# Fitting an antibody to the surface of D-ribose pyranase

The surface this antibody covers on bacterial D-ribose pyranase combines loops that expose proline, glycine and tyrosine with helices rich in lysine and glutamate. The binder is an Fv, a pair of heavy and light variable domains.

Target sequence: MRKTSLLNSNISSVISKMGHTDMLAIGDCGLPIPKETERIDLALIKGVPGFIETLKAILEELQVEEVLIAKETEKVSPELFTEIKEIIKDTKITFISHEELKKELKDCKAVVRTGEQTPYANIILKSGVVF

Starting design: VH: EVQLVESGAEVKKPGSSVKVSCKASGDSLYNVPVSWVRQAPGQGLEWMGGIKPIYGMENYAQKFQGRVTITADESTSTAYMELSSLRSEDTAVYYCARSSSEDDDSDDRYYGMVVWGQGTTVTVSS VL: QSALTQPASVSGSLGQSVTISCTGSSSDPDLMDVVSWYQQHPGKAPNLMIYNDIRISGVSNRFSGSKSGNTASLTISGLQAEDEADYYCSSKLLFLQDVFGGGTKLTVL

Computed backbone of the complex, before any changes:
């Protein structure tokens, strides 16, 4: 019996190795990913997979205490930002510039690339404490 | 090395339209912002609009909203700018310019317009 | 009016230093986060020189960029005749929305 919707073994492997405060990023199709950071490239065709469906799938397995979101996401892609807030509910949001977000990717355990074409559709998930 | 080659000079009548092309060689225009910037004789630089083809998104300066259309053809690595309802004050040199690739590992801190076309002179006269 | 203000002209003597200012309007607190500087000689396309305080590859170390508060500055030391050109600052207002300052003509005396 499947317990979550996440089928991707590479993402599940990264999540299983994450400790408290480790970070995992999810990004749109245009997000630059540093060569030293593990790239999990899901992009199949334009728009597939979507950012939101990927976020939902990952959050079924990863306990998150804080997320980093670019200030530009709310300004430029407000509908997407609203969908993100509905999914993460009361999770702490730290806003940073998009340039700062790109710099933080070097410290992530992996970056999951989606096919999302909405600009600034990126989030960094900081792992929380679990028992 | 990326080069941008623009289409040739044009002479147009008021009320007509002009479409300038900008072809990239050496790299793709797909995942970079491409801008159109004009300069009237003796005047400064004026940003008109831009496109980032991977997102399928364009944006325009308010001054040109409704008169300018910017497109890209991914298969030919060519961007286009079309300006309609031409007036004599649209006489200018029209540049295309691109930012550095965000996939470039050597230095992703270069976000300005790194590569410029040679410019296309458009003259609007009766 | 432009969101970025530059002096119309500046001048300096050979071998001296000159500073060109670029002041953002106060209505957008993020306007001056990223500022680029372009050099344009007559009849030529602009050439990107500096992104914030970072020189583009091949640009002389006589050129430096800095920012203090709402003002970015381009400083050119050891002025040479070839530095006589127009200089533009630029910033990013939003995604795919850039703005240029009005430009500064540098005269080398």

Every structure here is predicted, and every verdict on binding is computed from those models rather than measured. Binder residues carry H: for the heavy chain or L: for the light chain, while target residues have no prefix. Numbering is sequential along each chain and follows no antibody scheme. Each round modifies the working design, the best variant so far, and is judged against it.

## CDR-H2 and the light-chain framework

Round 1 makes the substitution H:Gly56Asp, and the interface is predicted to bind far better. Glycine at this CDR-H2 position has no stable contact. Aspartate lies against Lys46, forms a salt bridge with it and hydrogen-bonds to Gln117, while H:Tyr30 also settles against Lys46. A short acidic side chain appears well matched to this neighboring amine and amide. The variant becomes the working design.

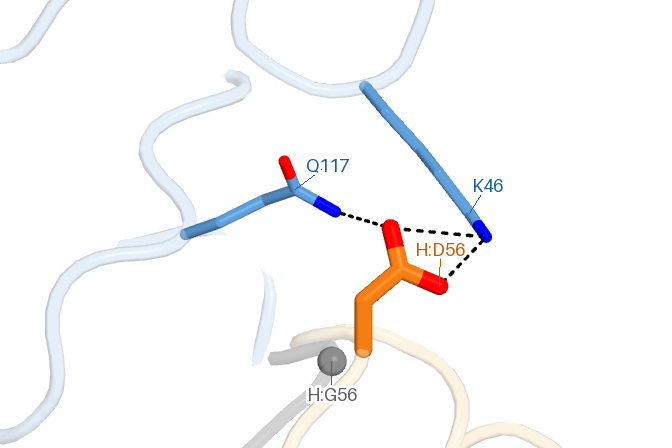
H:Gly56Asp is shown with Lys46 and Gln117, the old residue in gray, the new one in orange and the target's residues in blue. Throughout, dashed lines are the polar contacts of just the one model drawn; the text follows the consensus of the predictions, so the two can differ.

The H:Pro53Leu variant of round 2 is predicted to bind about as well as the working design. Proline and leucine alike only graze Lys46 from CDR-H2. Elsewhere, H:Ile54 gains contact with Gly30 and H:Arg109 with Lys102, but H:Glu74 loses its salt bridge to Lys46. Proline stays.

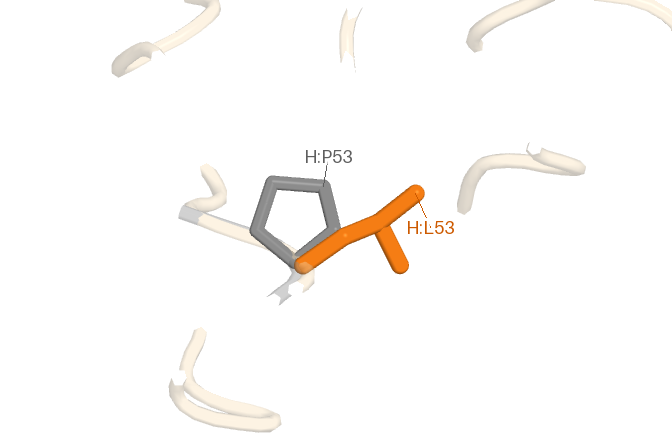
H:Pro53Leu is shown with no target residue near enough to draw.

As for H:Ile54Ser with L:Tyr51Phe, in round 3, the binder ends up with worse predicted binding. Isoleucine rests on Cys29 and makes a backbone hydrogen bond to Gln117, whereas serine holds no lasting contact. In the light-chain framework, tyrosine's hydrogen bond to Glu99 gives way to phenylalanine packing against Val76, and the antibody adopts a different pose. Either substitution could be responsible, and neither is kept.

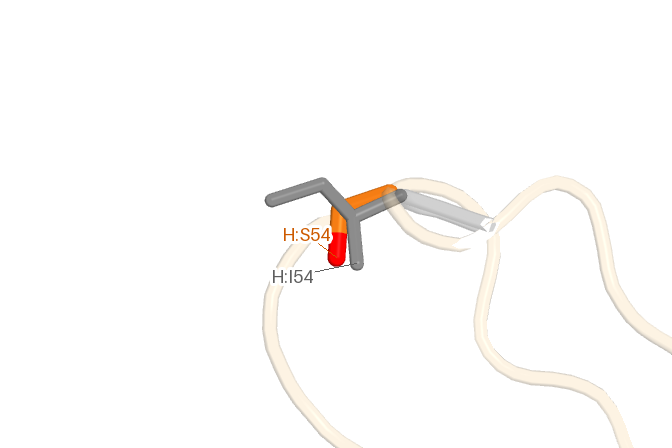
H:Ile54Ser is shown with the old binder laid onto the new pose and no target residue within drawing range.

## CDR-H3 and CDR-L1

For the H:Tyr111Val variant of round 4, computed binding is essentially unchanged. The CDR-H3 tyrosine leans on Pro32 and Lys102, while the smaller valine finds no steady partner. H:Ile54 picks up Gly30, and H:Arg109 approaches the similarly charged Lys103. The ring's packing seems to add little, but valine offers no advantage, so the working design stands.

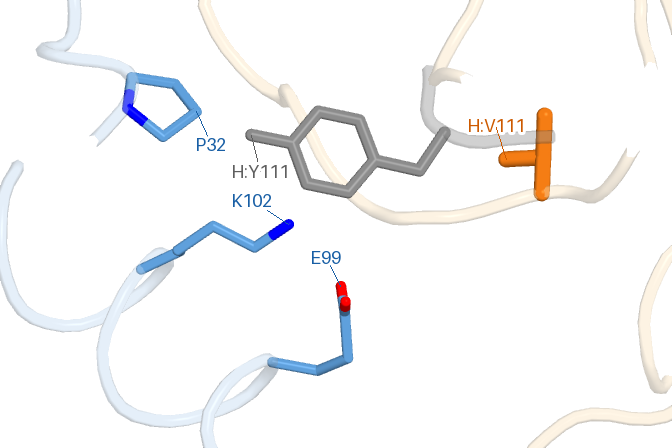
H:Tyr111Val is shown with Pro32, Glu99 and Lys102.

Round 5's H:Asp107Trp variant is expected to bind less avidly than the working design. Aspartate in CDR-H3 sits near Glu36, another negative charge, and tryptophan replaces that pairing with packing against Pro32. The exchange looks favorable on paper, so the contacts do not explain the loss. Aspartate is retained.

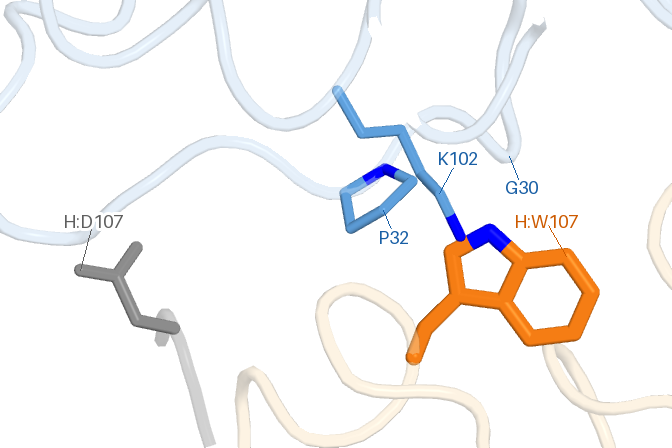
H:Asp107Trp is shown with Gly30, Pro32 and Lys102, the old binder laid onto the new pose.

With L:Asp33Tyr in round 6, the binder ends up binding far worse in the prediction. This CDR-L1 aspartate forms a salt bridge with Lys71, although it also lies near the negative Glu72. The tyrosine variant cannot be placed reliably on the target, so its contacts are unknown. Lost charge pairing and added bulk are both plausible causes, and the substitution is dropped.

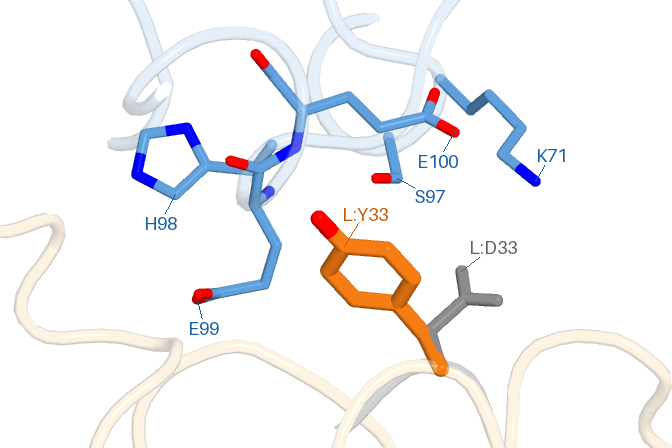
L:Asp33Tyr is shown with Lys71 and the stretch from Ser97 to Glu100, the variant laid onto the earlier design's pose.

## Around the target loops at Cys29 and Pro119

For round 7's H:Tyr55Leu variant, the interface is predicted to bind far worse. Tyrosine reaches from CDR-H2 across Asp28, Cys29, Gly30, Gln117 and Pro119, and hydrogen-bonds to Asp28. With leucine, the model yields no trustworthy arrangement of the complex. Leucine is hydrophobic but has neither a flat ring nor a hydroxyl, and the site probably depends on one or both. Tyrosine stays.

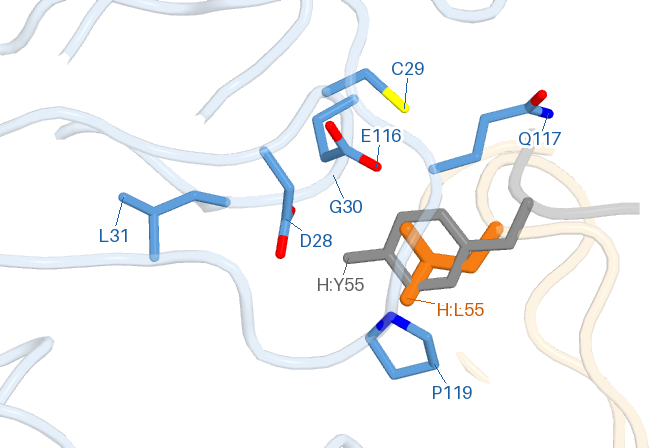
H:Tyr55Leu is shown among target residues including Asp28, Cys29, Gly30, Gln117 and Pro119.

The round 8 variant, combining H:Arg109Tyr and L:Phe95Leu, is expected to bind far more avidly than the working design. In CDR-H3, an arginine without a stable partner becomes a tyrosine resting on Pro32, a common pairing of aromatic and proline rings. In CDR-L3, phenylalanine touches Pro119 and Tyr120, whereas leucine packs against Tyr120 and makes a backbone hydrogen bond to it.

Their neighbors gain too: H:Asp108 forms a salt bridge with Lys106, and L:Leu94 meets Glu72 and Val76. Both loops may sit more snugly, but the credit cannot be divided between the substitutions. Both enter the working design.

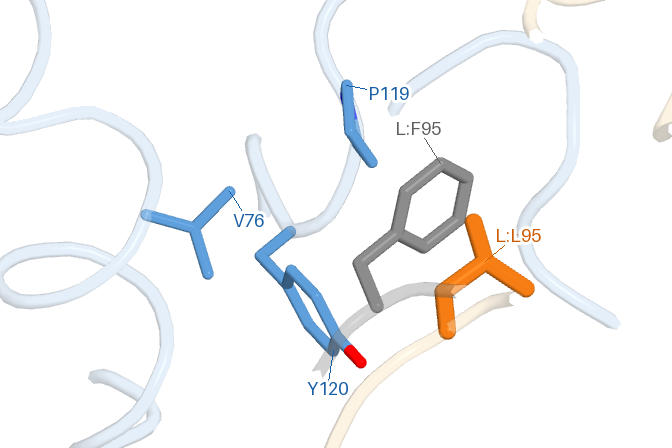
L:Phe95Leu is shown with Val76, Pro119 and Tyr120.

As for H:Ile54Val, in round 9, the binder is modelled to bind about as well as before. Valine preserves both the packing against Cys29 and the backbone hydrogen bond to Gln117, though L:Leu94 loses touch with Lys75. Valine branches at the beta carbon just as isoleucine does, which may make it an adequate stand-in. The working design keeps isoleucine.

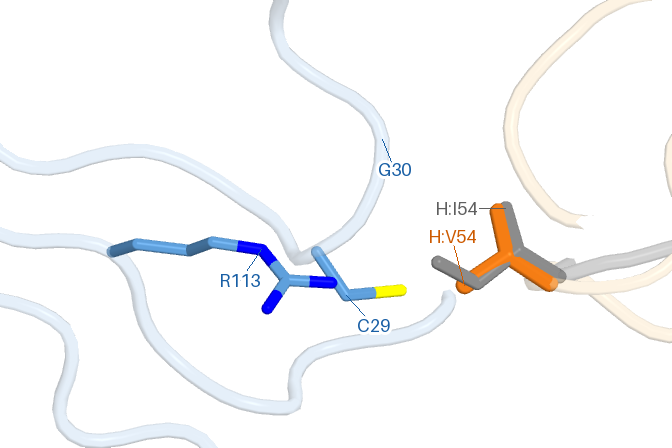
H:Ile54Val is shown with Cys29, Gly30 and Arg113.

For H:Asp56Pro together with H:Asp108Trp, in round 10, computed binding is far worse. Proline gives up aspartate's hold on Lys46 and Gln117, and tryptophan trades the Lys106 salt bridge for packing along Lys102 and Lys103. The backbone hydrogen bond to Gln117 passes from H:Ile54 to H:Tyr55, while L:Leu94 stops packing against Lys75 and L:Leu95 against Tyr120. Round 1 makes the loss of H:Asp56 a reasonable suspect, but this pair does not isolate it. Both substitutions are discarded.

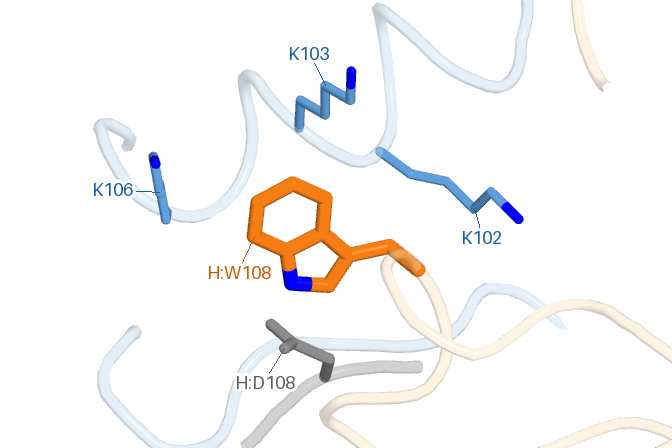
H:Asp108Trp is shown with Lys102, Lys103 and Lys106, the old binder laid onto the new pose.

The H:Ile54Leu variant of round 11 is predicted to bind far less avidly than the working design. Leucine keeps the Cys29 packing and the backbone bond to Gln117, and H:Pro53 even adds a backbone hydrogen bond to Lys46. These contacts do not account for the drop. Since valine is tolerated, the position may prefer beta branching, which leucine lacks. Isoleucine remains.

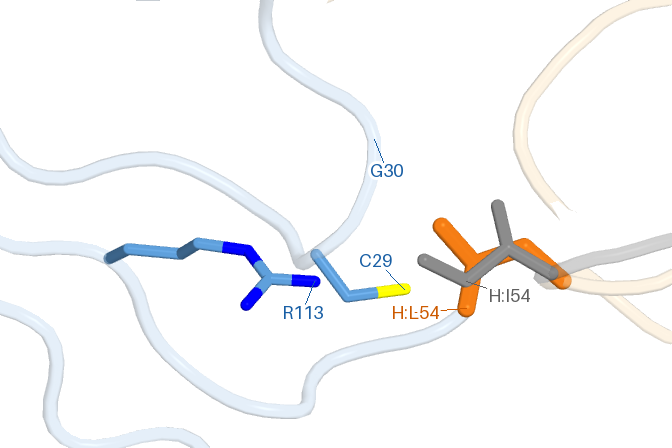
H:Ile54Leu is shown with Cys29, Gly30 and Arg113.

With H:Met57Leu in round 12, predicted binding ends up about where it was. The CDR-H2 methionine lies against Pro119, which the shorter leucine only brushes, and H:Asp108 loses its salt bridge to Lys106. Neither contact appears decisive in this setting. Methionine is carried forward.

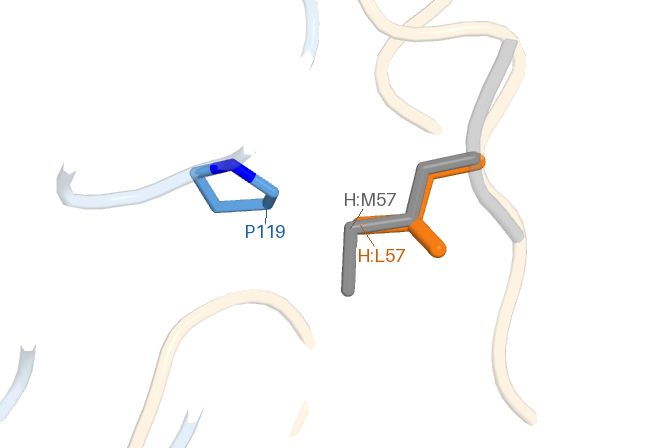
H:Met57Leu is shown with Pro119.

## The charged helices

For the L:Tyr51Phe variant, tested alone in round 13, the interface is predicted to bind far worse. Tyrosine packs against Glu99 and hydrogen-bonds to it, while phenylalanine hardly reaches it. The pose shifts, separating H:Tyr109 from Pro32 and breaking the salt bridges from H:Asp108 to Lys106 and from L:Asp30 to Lys71. Only a hydroxyl has been removed, which suggests that this framework hydrogen bond helps position the whole antibody. Tyrosine is kept.

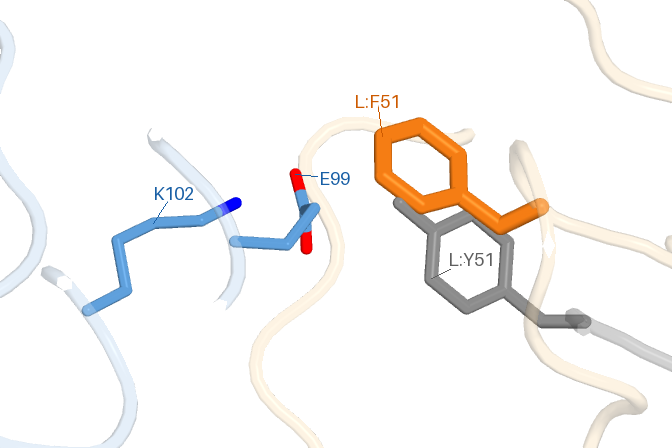
L:Tyr51Phe is shown with Glu99 and Lys102.

Round 14's H:Tyr111Asp variant is expected to bind more avidly than the working design. By now the tyrosine only skims Pro32, His98, Glu99 and Lys102. Aspartate forms a salt bridge with Lys102, despite lying near the negative Glu99. L:Asp53 also gains a bridge to Lys103, while L:Val34 loses contact with Glu99. Valine made no difference here in an earlier design, so the benefit probably comes from the charge more than from removing the ring. This variant becomes the working design.

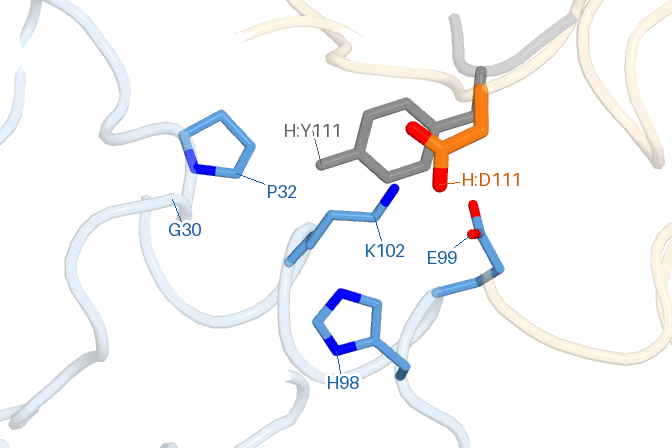
H:Tyr111Asp is shown with Gly30, Pro32, His98, Glu99 and Lys102.

As for L:Tyr51Arg, in round 15, the binder ends up with worse computed binding. Arginine replaces tyrosine's hydrogen bond and packing at Glu99 with a salt bridge. Meanwhile H:Asp108 loses its bridge to Lys106, and H:Tyr109 loses both its Pro34 contact and its backbone bond to Lys102. Taken with phenylalanine, this suggests that neither a ring nor a polar partner for Glu99 suffices alone. Tyrosine supplies both, and it stays.

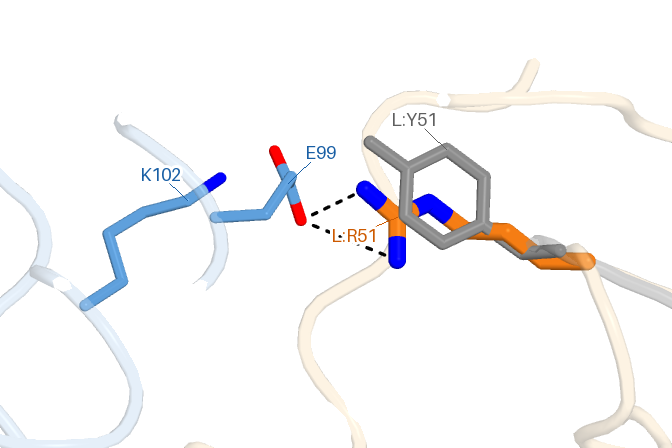
L:Tyr51Arg is shown with Glu99 and Lys102.

For the L:Asp30Phe variant of round 16, the interface is modelled to bind much as before. Aspartate in CDR-L1 forms salt bridges with Lys71 and Lys75, whereas phenylalanine lies along Lys71, Glu72 and Lys75. Among other adjustments, L:Val34 regains Glu99, L:Asp53 loses its bridge to Lys103, and L:Leu94 leaves Tyr120. Packing against the hydrocarbon stems of charged side chains may offset the lost charge pairing. Aspartate is retained.

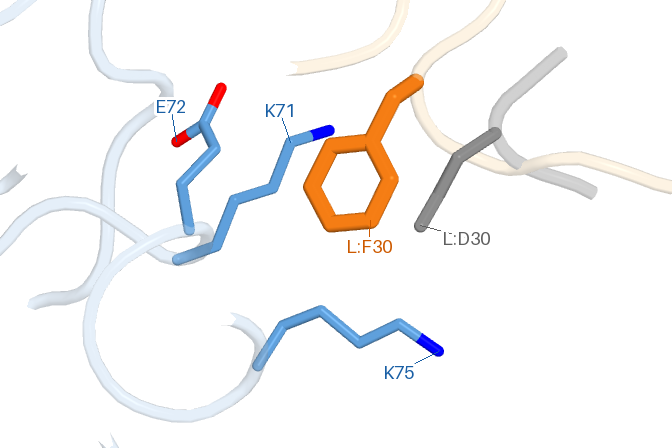
L:Asp30Phe is shown with Lys71, Glu72 and Lys75.

The H:Asp107Glu variant of round 17 is expected to bind about as well as the working design. Both residues make a backbone hydrogen bond to Lys106, and a slightly longer side chain of the same charge apparently disturbs little. The earlier tryptophan result cautions against assuming broader tolerance. The substitution is not adopted.

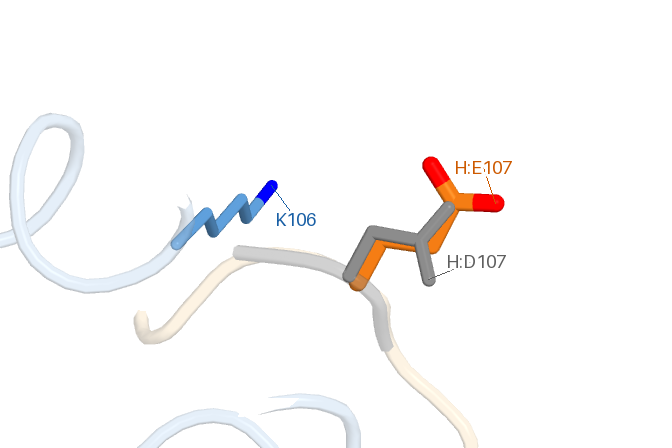
H:Asp107Glu is shown with Lys106.

## The whole interface

The best design of the series is the round 14 variant, which carries H:Gly56Asp, H:Arg109Tyr, H:Tyr111Asp and L:Phe95Leu. It is predicted to bind far better than the starting design, and its interface is modelled with confidence.

Final design: VH: EVQLVESGAEVKKPGSSVKVSCKASGDSLYNVPVSWVRQAPGQGLEWMGGIKPIYDMENYAQKFQGRVTITADESTSTAYMELSSLRSEDTAVYYCARSSSEDDDSDDYYDGMVVWGQGTTVTVSS VL: QSALTQPASVSGSLGQSVTISCTGSSSDPDLMDVVSWYQQHPGKAPNLMIYNDIRISGVSNRFSGSKSGNTASLTISGLQAEDEADYYCSSKLLLLQDVFGGGTKLTVL

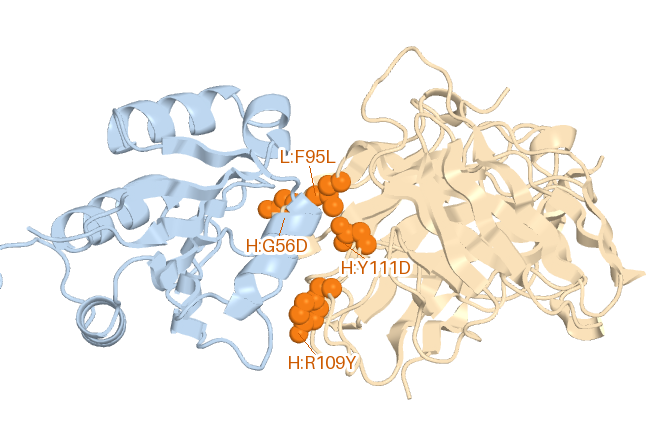
The whole final complex is shown with the target in pale blue, the binder in pale orange and the side chains that differ from the start as orange spheres.

Against the target's loops, the predictions favor a closely fitted CDR-H2. That means H:Tyr55 spanning Asp28 and Pro119, H:Asp56 facing Lys46 and Gln117, and a beta-branched hydrophobic residue, H:Ile54 or valine, on Cys29. They also favor, as a pair, the aromatic H:Tyr109 over Pro32 to Pro34 and the aliphatic L:Leu95 beside Pro119 and Tyr120.

Against the helices, they favor L:Tyr51 with its hydroxyl at Glu99, and short acidic side chains facing particular lysines: L:Asp33 at Lys71 and H:Asp111 at Lys102. Other salt bridges appear negotiable, since those of L:Asp30 and H:Asp108 can disappear without a clear predicted cost.

The models argue against leucine in place of H:Ile54 or H:Tyr55, phenylalanine or arginine in place of L:Tyr51, bulky aromatics in place of L:Asp33 or H:Asp107, and the combination of H:Asp56Pro with H:Asp108Trp. Overall, they favor a binder that matches the loops in shape and meets the surrounding lysines with well-placed aspartates.